Mutating a nanobody against the siderophore transport protein YusV

The nanobody covers a surface of helices and loops on YusV, a probable siderophore transport ATP-binding protein from Bacillales. Aromatic and aliphatic side chains lie there alongside acidic ones. All structures and binding effects described here come from computation, not experiment.

Target sequence: MLEVKDIEVSYDGITNVVDHVSFSIDRPALVGILGPNGAGKSTLIKGMLKLIPSKGELFFRGQPLKKMQKEVAYVEQKSAIDYTFPITVRECVSLGLYPKLRLMQKLTKKHWQQVDAALEKVKMVEYKNRQIGELSGGQFQRVLIARTLVQEASLIFLDEPFVGIDATSEKIIMDILRSFRDEGKMIMIVHHDLGKVDHYFDEIIMMDKKLIAYGPTKETFVQSNIIGTYGAALGLGVL

Starting nanobody: QVQLQESGGGLVQAGGSLRLSCAASGNFLLFLVMGWYRQAPGKEREFVAAIFVDGDAKYADSVKGRFTISRDNAKNTVYLQMNSLKPEDTAVYYCASLLAPYWGQGTQVTVSS

Backbone model:
Amino acid sequence: MLEVKDIEVSYDGITNVVDHVSFSIDRPALVGILGPNGAGKSTLIKGMLKLIPSKGELFFRGQPLKKMQKEVAYVEQKSAIDYTFPITVRECVSLGLYPKLRLMQKLTKKHWQQVDAALEKVKMVEYKNRQIGELSGGQFQRVLIARTLVQEASLIFLDEPFVGIDATSEKIIMDILRSFRDEGKMIMIVHHDLGKVDHYFDEIIMMDKKLIAYGPTKETFVQSNIIGTYGAALGLGVL
Amino acid sequence: QVQLQESGGGLVQAGGSLRLSCAASGNFLLFLVMGWYRQAPGKEREFVAAIFVDGDAKYADSVKGRFTISRDNAKNTVYLQMNSLKPEDTAVYYCASLLAPYWGQGTQVTVSS
């Protein structure tokens, strides 16, 4: 279903921030990308999606990324977004429709109904005319999920979507992401906190510039792999 | 693969005009909303203007009626026409994308009294 082959990213041409990462996932899943700070987790996503210069390739459902760009959604880390931008919640969500529309197309009443329906699924419809800068981090993350809903993407990448959000927003978002998986979608999540890994993810990828381990969470999220991934960063010896 | 390149800055007398350009390269879906921000020395970066892929535009109150944002989707280029310039408009002007916030390197605009 997803094949990732030899992803390599170097900003200086000398030091690999992501070093020959390869893996495959054969069914729809909620997949966690785990590793210490500076492990290259976000860089791996950007390299896979060719948002930065990179070597290697991504195939989804047997097709190269170049032929699947409209089916891919990328939700960047919230802290990278400028909240001073005067855009309403409804306008922000509506942008998710454009991957599958003609340029300059005016949105129809049906399109705006799809936007409102997505906002209802994330419990944000009463905020539709609010500016995004007025939202909490959890509310804004829900708006970004609604934008993904209207795109109808099949492969979804989220960069640290749970950082700084309330428990209510976390539950709403997780319920939607599990629904996406159950519909046959692939969801890849960069995540730093180890406390809820079993709760969140069906499969995990553990890395520190290189791939350390990957597979089903129950089989992969074990002490030896955790020490192999985090041991140097935590100051733990290897026995 | 994502690159935003500003041009058109310079020195101009108060009351004069300048036209800034921002050429964007990369995936079109990153440029559905494009805009301009500015940062004067010792101040925080502030919003100036934005334009949606359908041509709808938004402006900061301080520039309404004086600045016009436009875009050419075929060239993936955004323009800022700045008229009736004031010394308070002196700043580095940055092109930006909202959906995946990428920033250009900036172009200096200096308005002399």

Numbering is sequential along each chain rather than by an antibody scheme. Each mutant is made from and compared with the reference, the best design so far, which is initially the starting nanobody.

(1) F28S+L29V is predicted to destabilize the complex. In the reference, CDR1 residues Phe28 and Leu29 rest on the target's Leu103 and Pro99, respectively. Smaller side chains may give up this hydrophobic contact, but the mutant has no reliable pose to inspect.

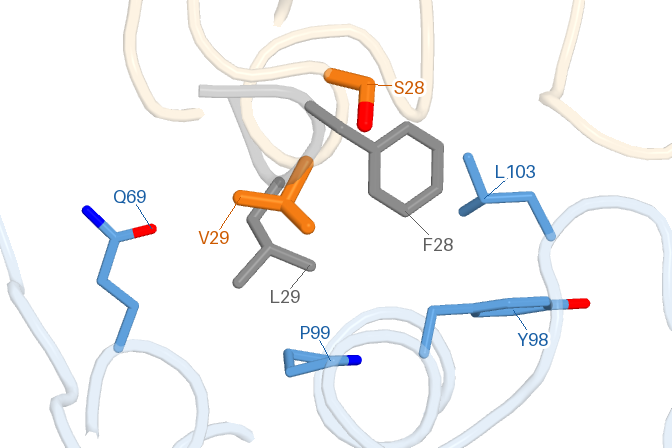
F28S and L29V near target Tyr98, Pro99 and Leu103, with old side chains gray, new ones orange and target residues blue, as in all close-ups. The close-ups each come from a single predicted structure, whose polar contacts are dashed; a bond that most other predictions lack is treated as absent in the text.

(2) L32R+A50R ranks worse. Binder Leu32 lies against target Leu95 and Tyr98, and binder Ala50 against target Phe85. Long, charged arginines plausibly suit these nonpolar sites poorly, although the mutant cannot be placed with confidence.

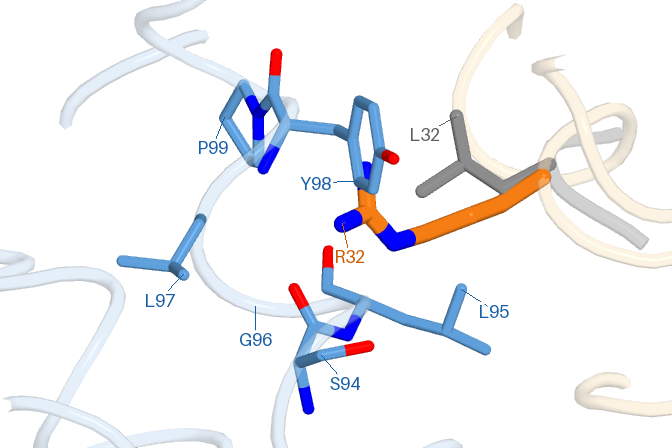
L32R, overlaid on the earlier design's pose, near target Leu95 and Tyr98.

(3) L98M is predicted to stabilize the complex and becomes the reference. This CDR3 residue touches target Phe85 before and after, so its own contacts do not explain the gain. Elsewhere, binder Asp56 exchanges an unfavorable proximity to target Glu91 for a salt bridge with target Lys106.

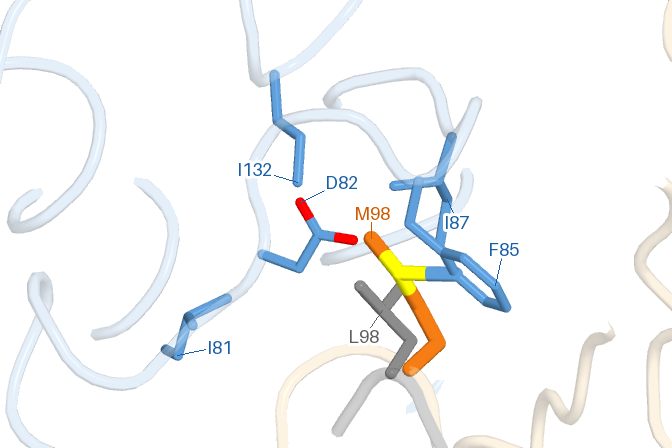
L98M near target Ile81, Phe85 and Ile87.

(4) D54Y is expected to hurt. Asp54 in CDR2 lies against target Lys106, with a backbone hydrogen bond, whereas the tyrosine leans on target Tyr98. Binder Asn27 also loses its hydrogen bond to target Gln69. The new aromatic contact apparently does not compensate.

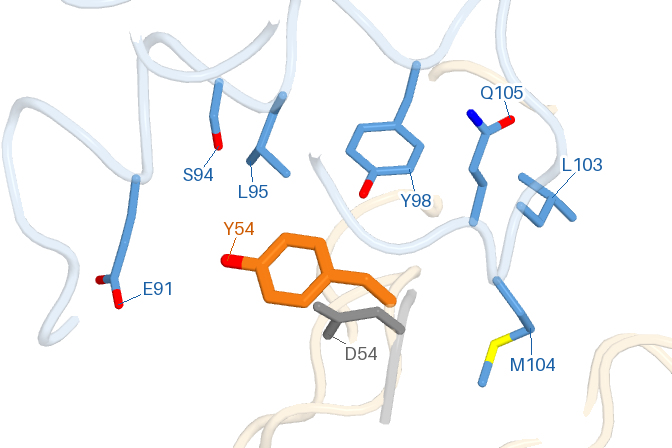
D54Y near target Tyr98, Leu103 and Met104.

(5) V53I+M98K ranks far worse. The reference sets Val53 against target Tyr98 and Met98 against target Phe85. Placing a charge beside Phe85 seems the harsher change, but with paired mutations and no dependable pose, that remains conjecture.

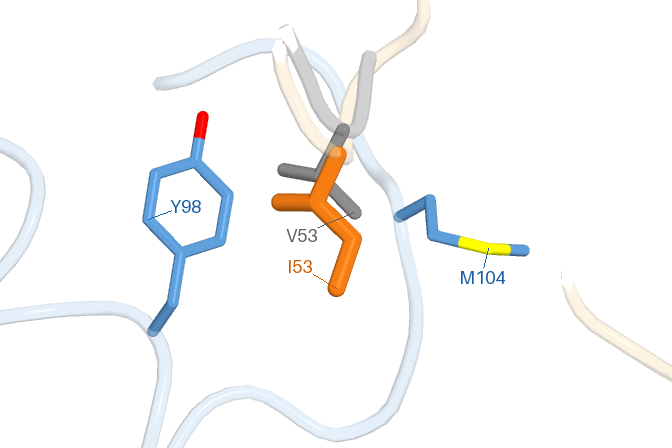
V53I near target Tyr98 and Met104.

(6) L29Y+L99M is expected to help, and both mutations are carried forward. Tyr29 keeps the contact with target Pro99 and adds Lys70 and Tyr98. In CDR3, Leu99 only grazes the target, while Met99 settles among its Ile81, Phe85, Ile87, Leu95 and Ile132. A flexible, unbranched side chain may fit this hydrophobic pocket better, though either mutation could supply the gain.

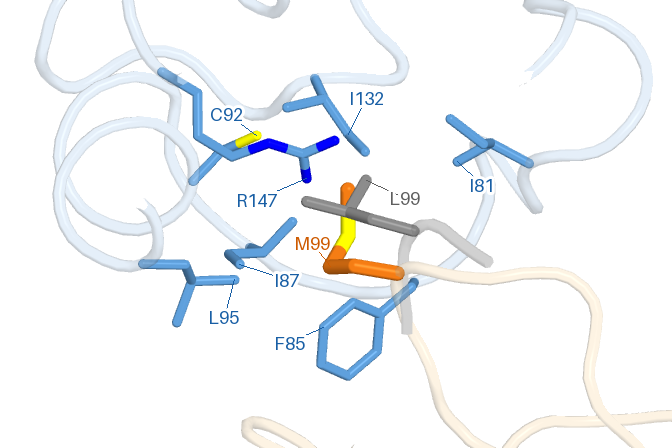
L99M among target Ile81, Phe85, Ile87, Leu95 and Ile132.

(7) N27Y+K58Q is predicted to destabilize the complex strongly. Tyr27 in CDR1 still hydrogen-bonds to target Gln69, now through that residue's backbone, and reaches target Leu51. In CDR2, Lys58 forms a salt bridge with target Glu91 and a hydrogen bond to the backbone of target Pro86; neutral Gln58 keeps neither. Those losses are the likelier cause.

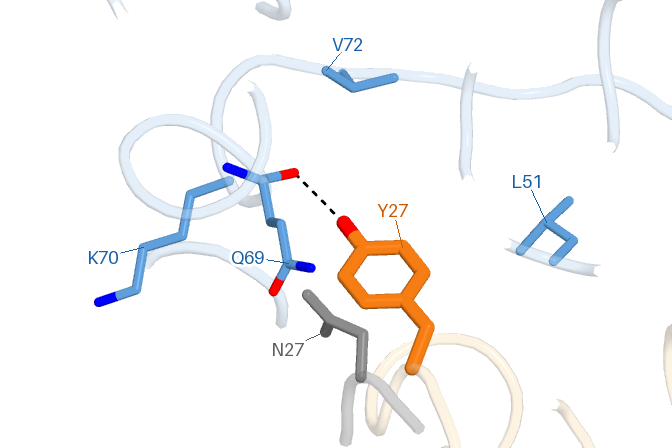
N27Y near target Leu51 and Gln69.

(8) Y29L+P101L ranks much worse. Leu29 surrenders the tyrosine's contacts with target Lys70, Tyr98 and Pro99 and merely brushes Gln69. In CDR3, Leu101 meets target Ala80 and Ile81, where proline meets Glu76 and Ala80. Despite new hydrogen bonds elsewhere, binder Met99 loses target Phe85 and Ile87, and binder Leu32 loses target Leu95, suggesting a loosened hydrophobic center.

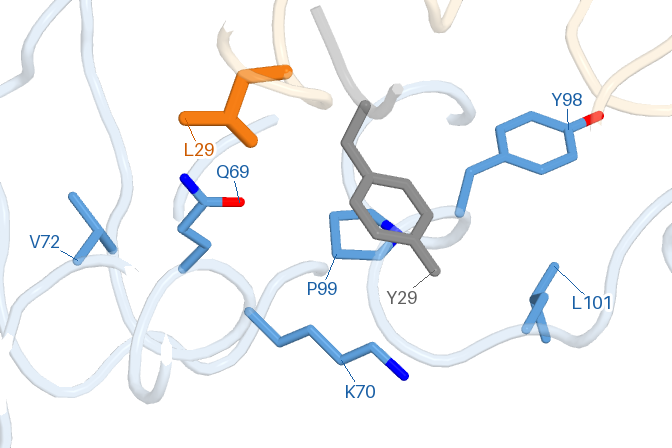
Y29L near target Gln69, Lys70, Tyr98 and Pro99.

(9) L30F+L32D is expected to hurt. Binder Leu30 contacts target Leu51, and binder Leu32 contacts target Leu95 and Tyr98, but neither replacement holds a steady contact. The pose shifts, and binder Met99 leaves target Phe85 and Ile87. A short carboxylate is probably a poor substitute for leucine here, though Phe30 may share the blame.

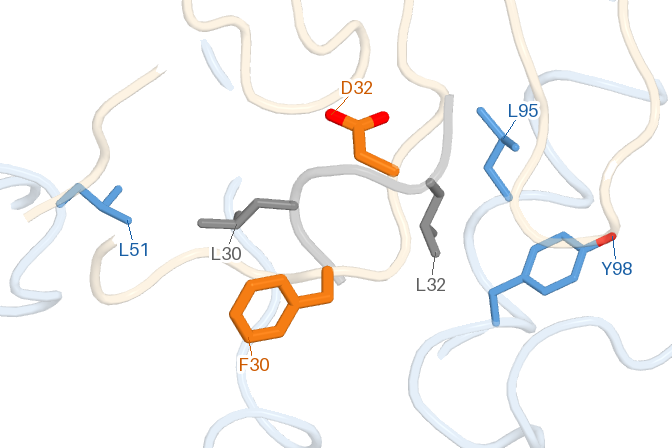
L32D and L30F near target Leu51, Leu95 and Tyr98.

(10) For L32K+M99F, the prediction is a large destabilization. Lys32 stays on target Leu95, hydrogen-bonding to its backbone, but trades Tyr98 for Pro99. Phe99 retains target Ile87 and Leu95 and adds Cys92, while losing Ile81, Phe85 and Ile132. The charge, the rigid ring or both may disturb the fit.

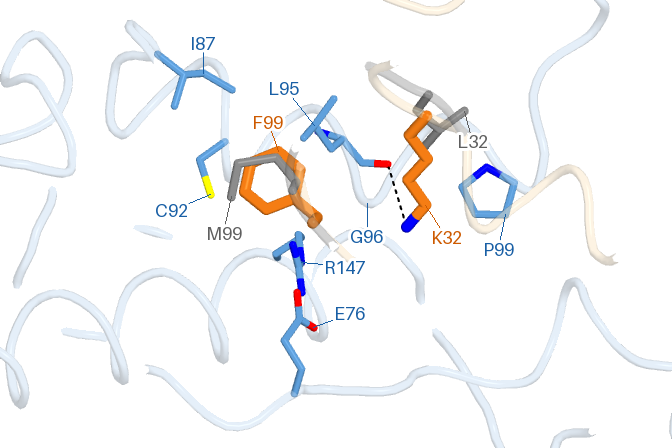
M99F and L32K near target Ile87, Cys92, Leu95 and Pro99.

(11) P101V ranks better and joins the reference. Valine keeps proline's contact with target Glu76 and exchanges Ala80 for Ile81. Binder Met99 gains a backbone-to-backbone hydrogen bond with target Asp82 and touches Cys92, while releasing Leu95 and Ile132; binder Met98 leaves target Phe85. Replacing the proline may let CDR3 settle differently while preserving a hydrophobic contact.

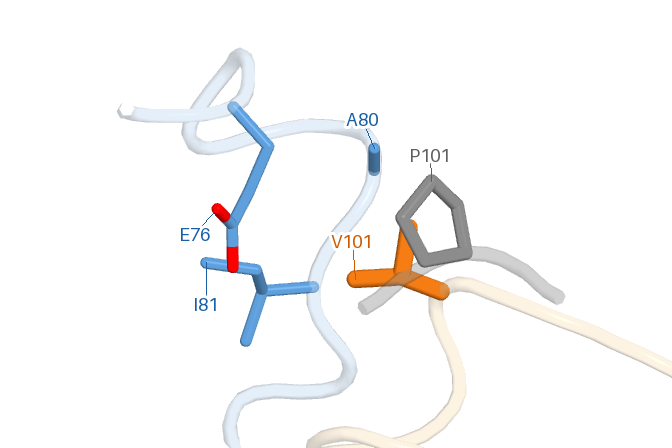
P101V near target Glu76, Ala80 and Ile81.

(12) A50G+D54Q ranks about level with the reference and is not retained. Without alanine's methyl group, Gly50 scarcely reaches target Phe85. Gln54 loses the salt bridge that Asp54 now makes with target Lys106, and only skims Tyr98, Met104 and Gln105. Neither lost interaction appears essential.

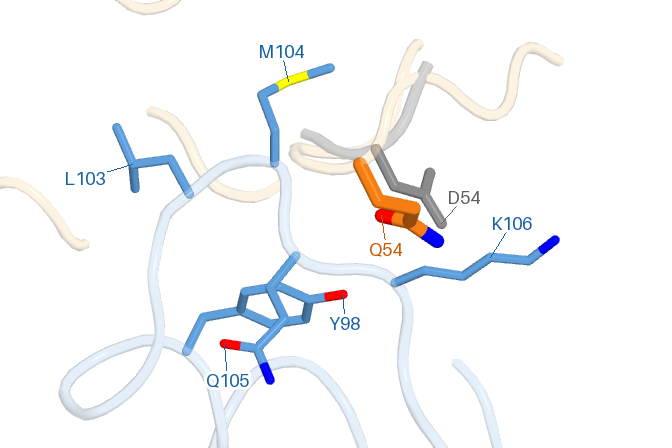
D54Q near target Tyr98, Met104, Gln105 and Lys106.

(13) K58N is expected to hurt severely. Asparagine preserves both the packing against target Pro86 and the hydrogen bond to its backbone, but not the salt bridge with target Glu91. This single mutation therefore points to the charge pair as lysine's key contribution, consistent with the earlier Gln58 mutant.

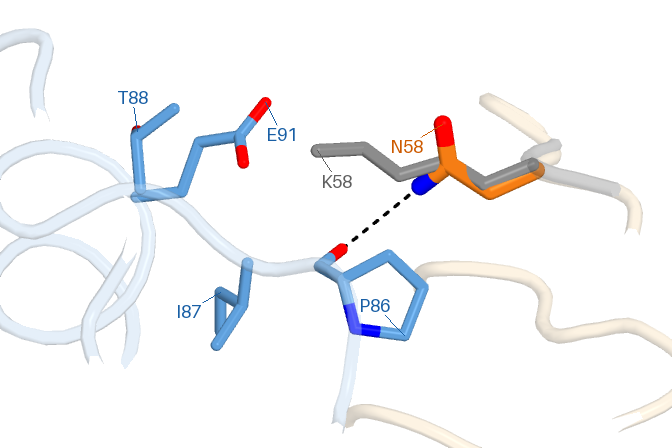
K58N near target Pro86 and Glu91.

(14) V101G is predicted to destabilize the complex. Glycine lacks the side chain that valine rests on target Glu76 and Ile81. Binder Met99 also loses its backbone hydrogen bond with target Asp82, although it regains Leu95 and Ile132. Removing proline is thus apparently not enough; valine's compact bulk seems to matter too.

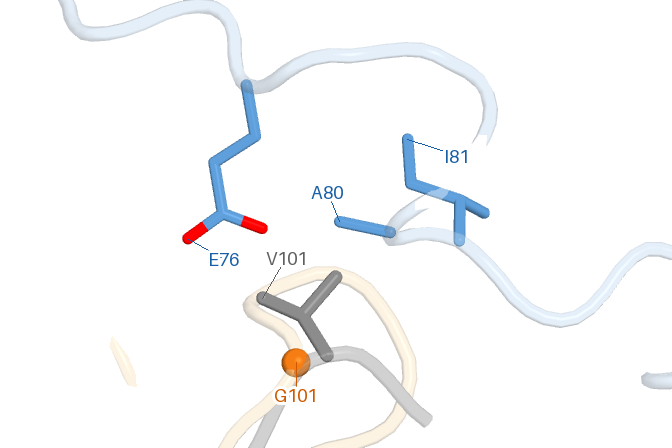
V101G near target Glu76, Ala80 and Ile81.

(15) Y29N+K58R is predicted to stabilize the complex and becomes the reference. Asn29 keeps target Pro99 but gives up Tyr98. Arg58 reproduces lysine's contacts with target Pro86 and the salt bridge with Glu91. Binder Met99 recovers target Leu95, while binder Phe52 loses Glu91 and Leu95, and binder Asp54 its salt bridge. Arginine's broad guanidinium group may suit the glutamate, but the contacts do not clearly explain the gain or assign it to either mutation.

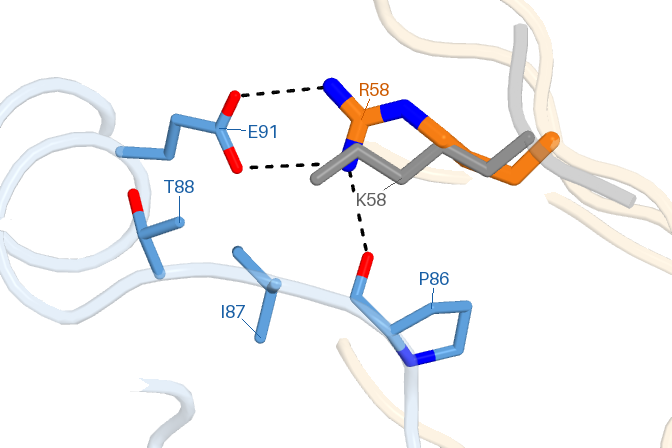
K58R near target Pro86 and Glu91.

(16) V33E ranks worse. Val33 in CDR1 touches target Phe85 and Leu95, whereas glutamate keeps only Phe85. Binder Met99 also leaves Leu95, though CDR3 picks up other contacts. The likely cost is a carboxylate in nonpolar surroundings.

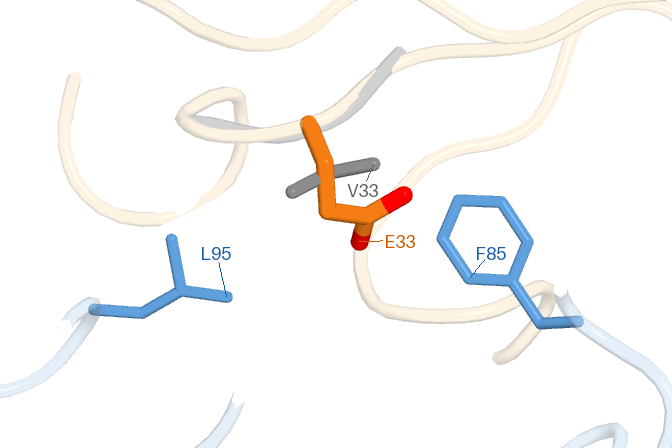
V33E near target Phe85 and Leu95.

(17) N27D leaves predicted stability essentially unchanged, and the reference stands. Asn27 hydrogen-bonds to target Gln69, which aspartate hardly reaches. That bond appears to contribute little.

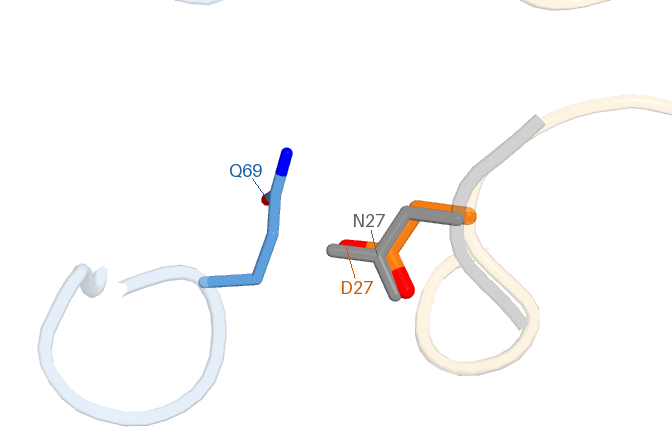
N27D near target Gln69.

The best design overall is mutant 15, which carries L29N+K58R+L98M+L99M+P101V relative to the start. It ranks far better than the starting nanobody, and its interface is predicted with confidence.

Final nanobody: QVQLQESGGGLVQAGGSLRLSCAASGNFNLFLVMGWYRQAPGKEREFVAAIFVDGDARYADSVKGRFTISRDNAKNTVYLQMNSLKPEDTAVYYCASMMAVYWGQGTQVTVSS

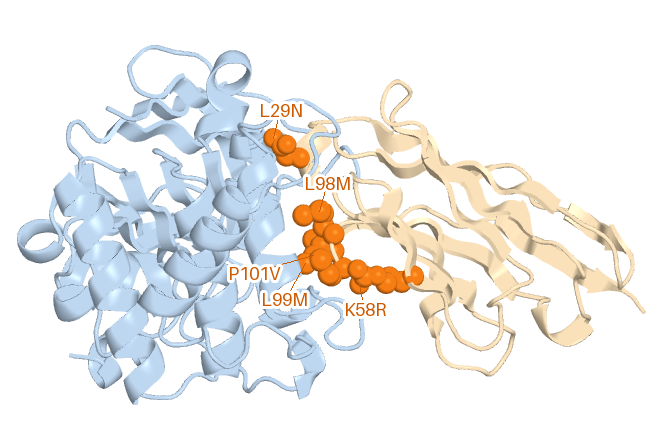
The final complex, with the target pale blue, the binder pale orange and side chains that differ from the start as orange spheres.

The predictions favor a binder that covers the target's Phe85, Ile87, Leu95 and Tyr98 with nonpolar side chains: Leu32, Val33 and Met99, supported by Phe47, Phe52 and Val53. They also favor a long, positively charged residue at binder position 58 to pair with target Glu91, valine at 101 against target Glu76 and Ile81, and methionine over leucine at 98. Target Asp82 is held by hydrogen bonds from binder Tyr37 and the Met99 backbone. The binder's polar contacts at 27 and 54 seem dispensable, and position 29 need not be aromatic.

They disfavor neutral amides at binder position 58, glutamate at 33, glycine at 101 and tyrosine at 54. Charges at 32, 50 or 98, phenylalanine at 99 and leucine at 101 also look unfavorable, although these appear only in paired mutations.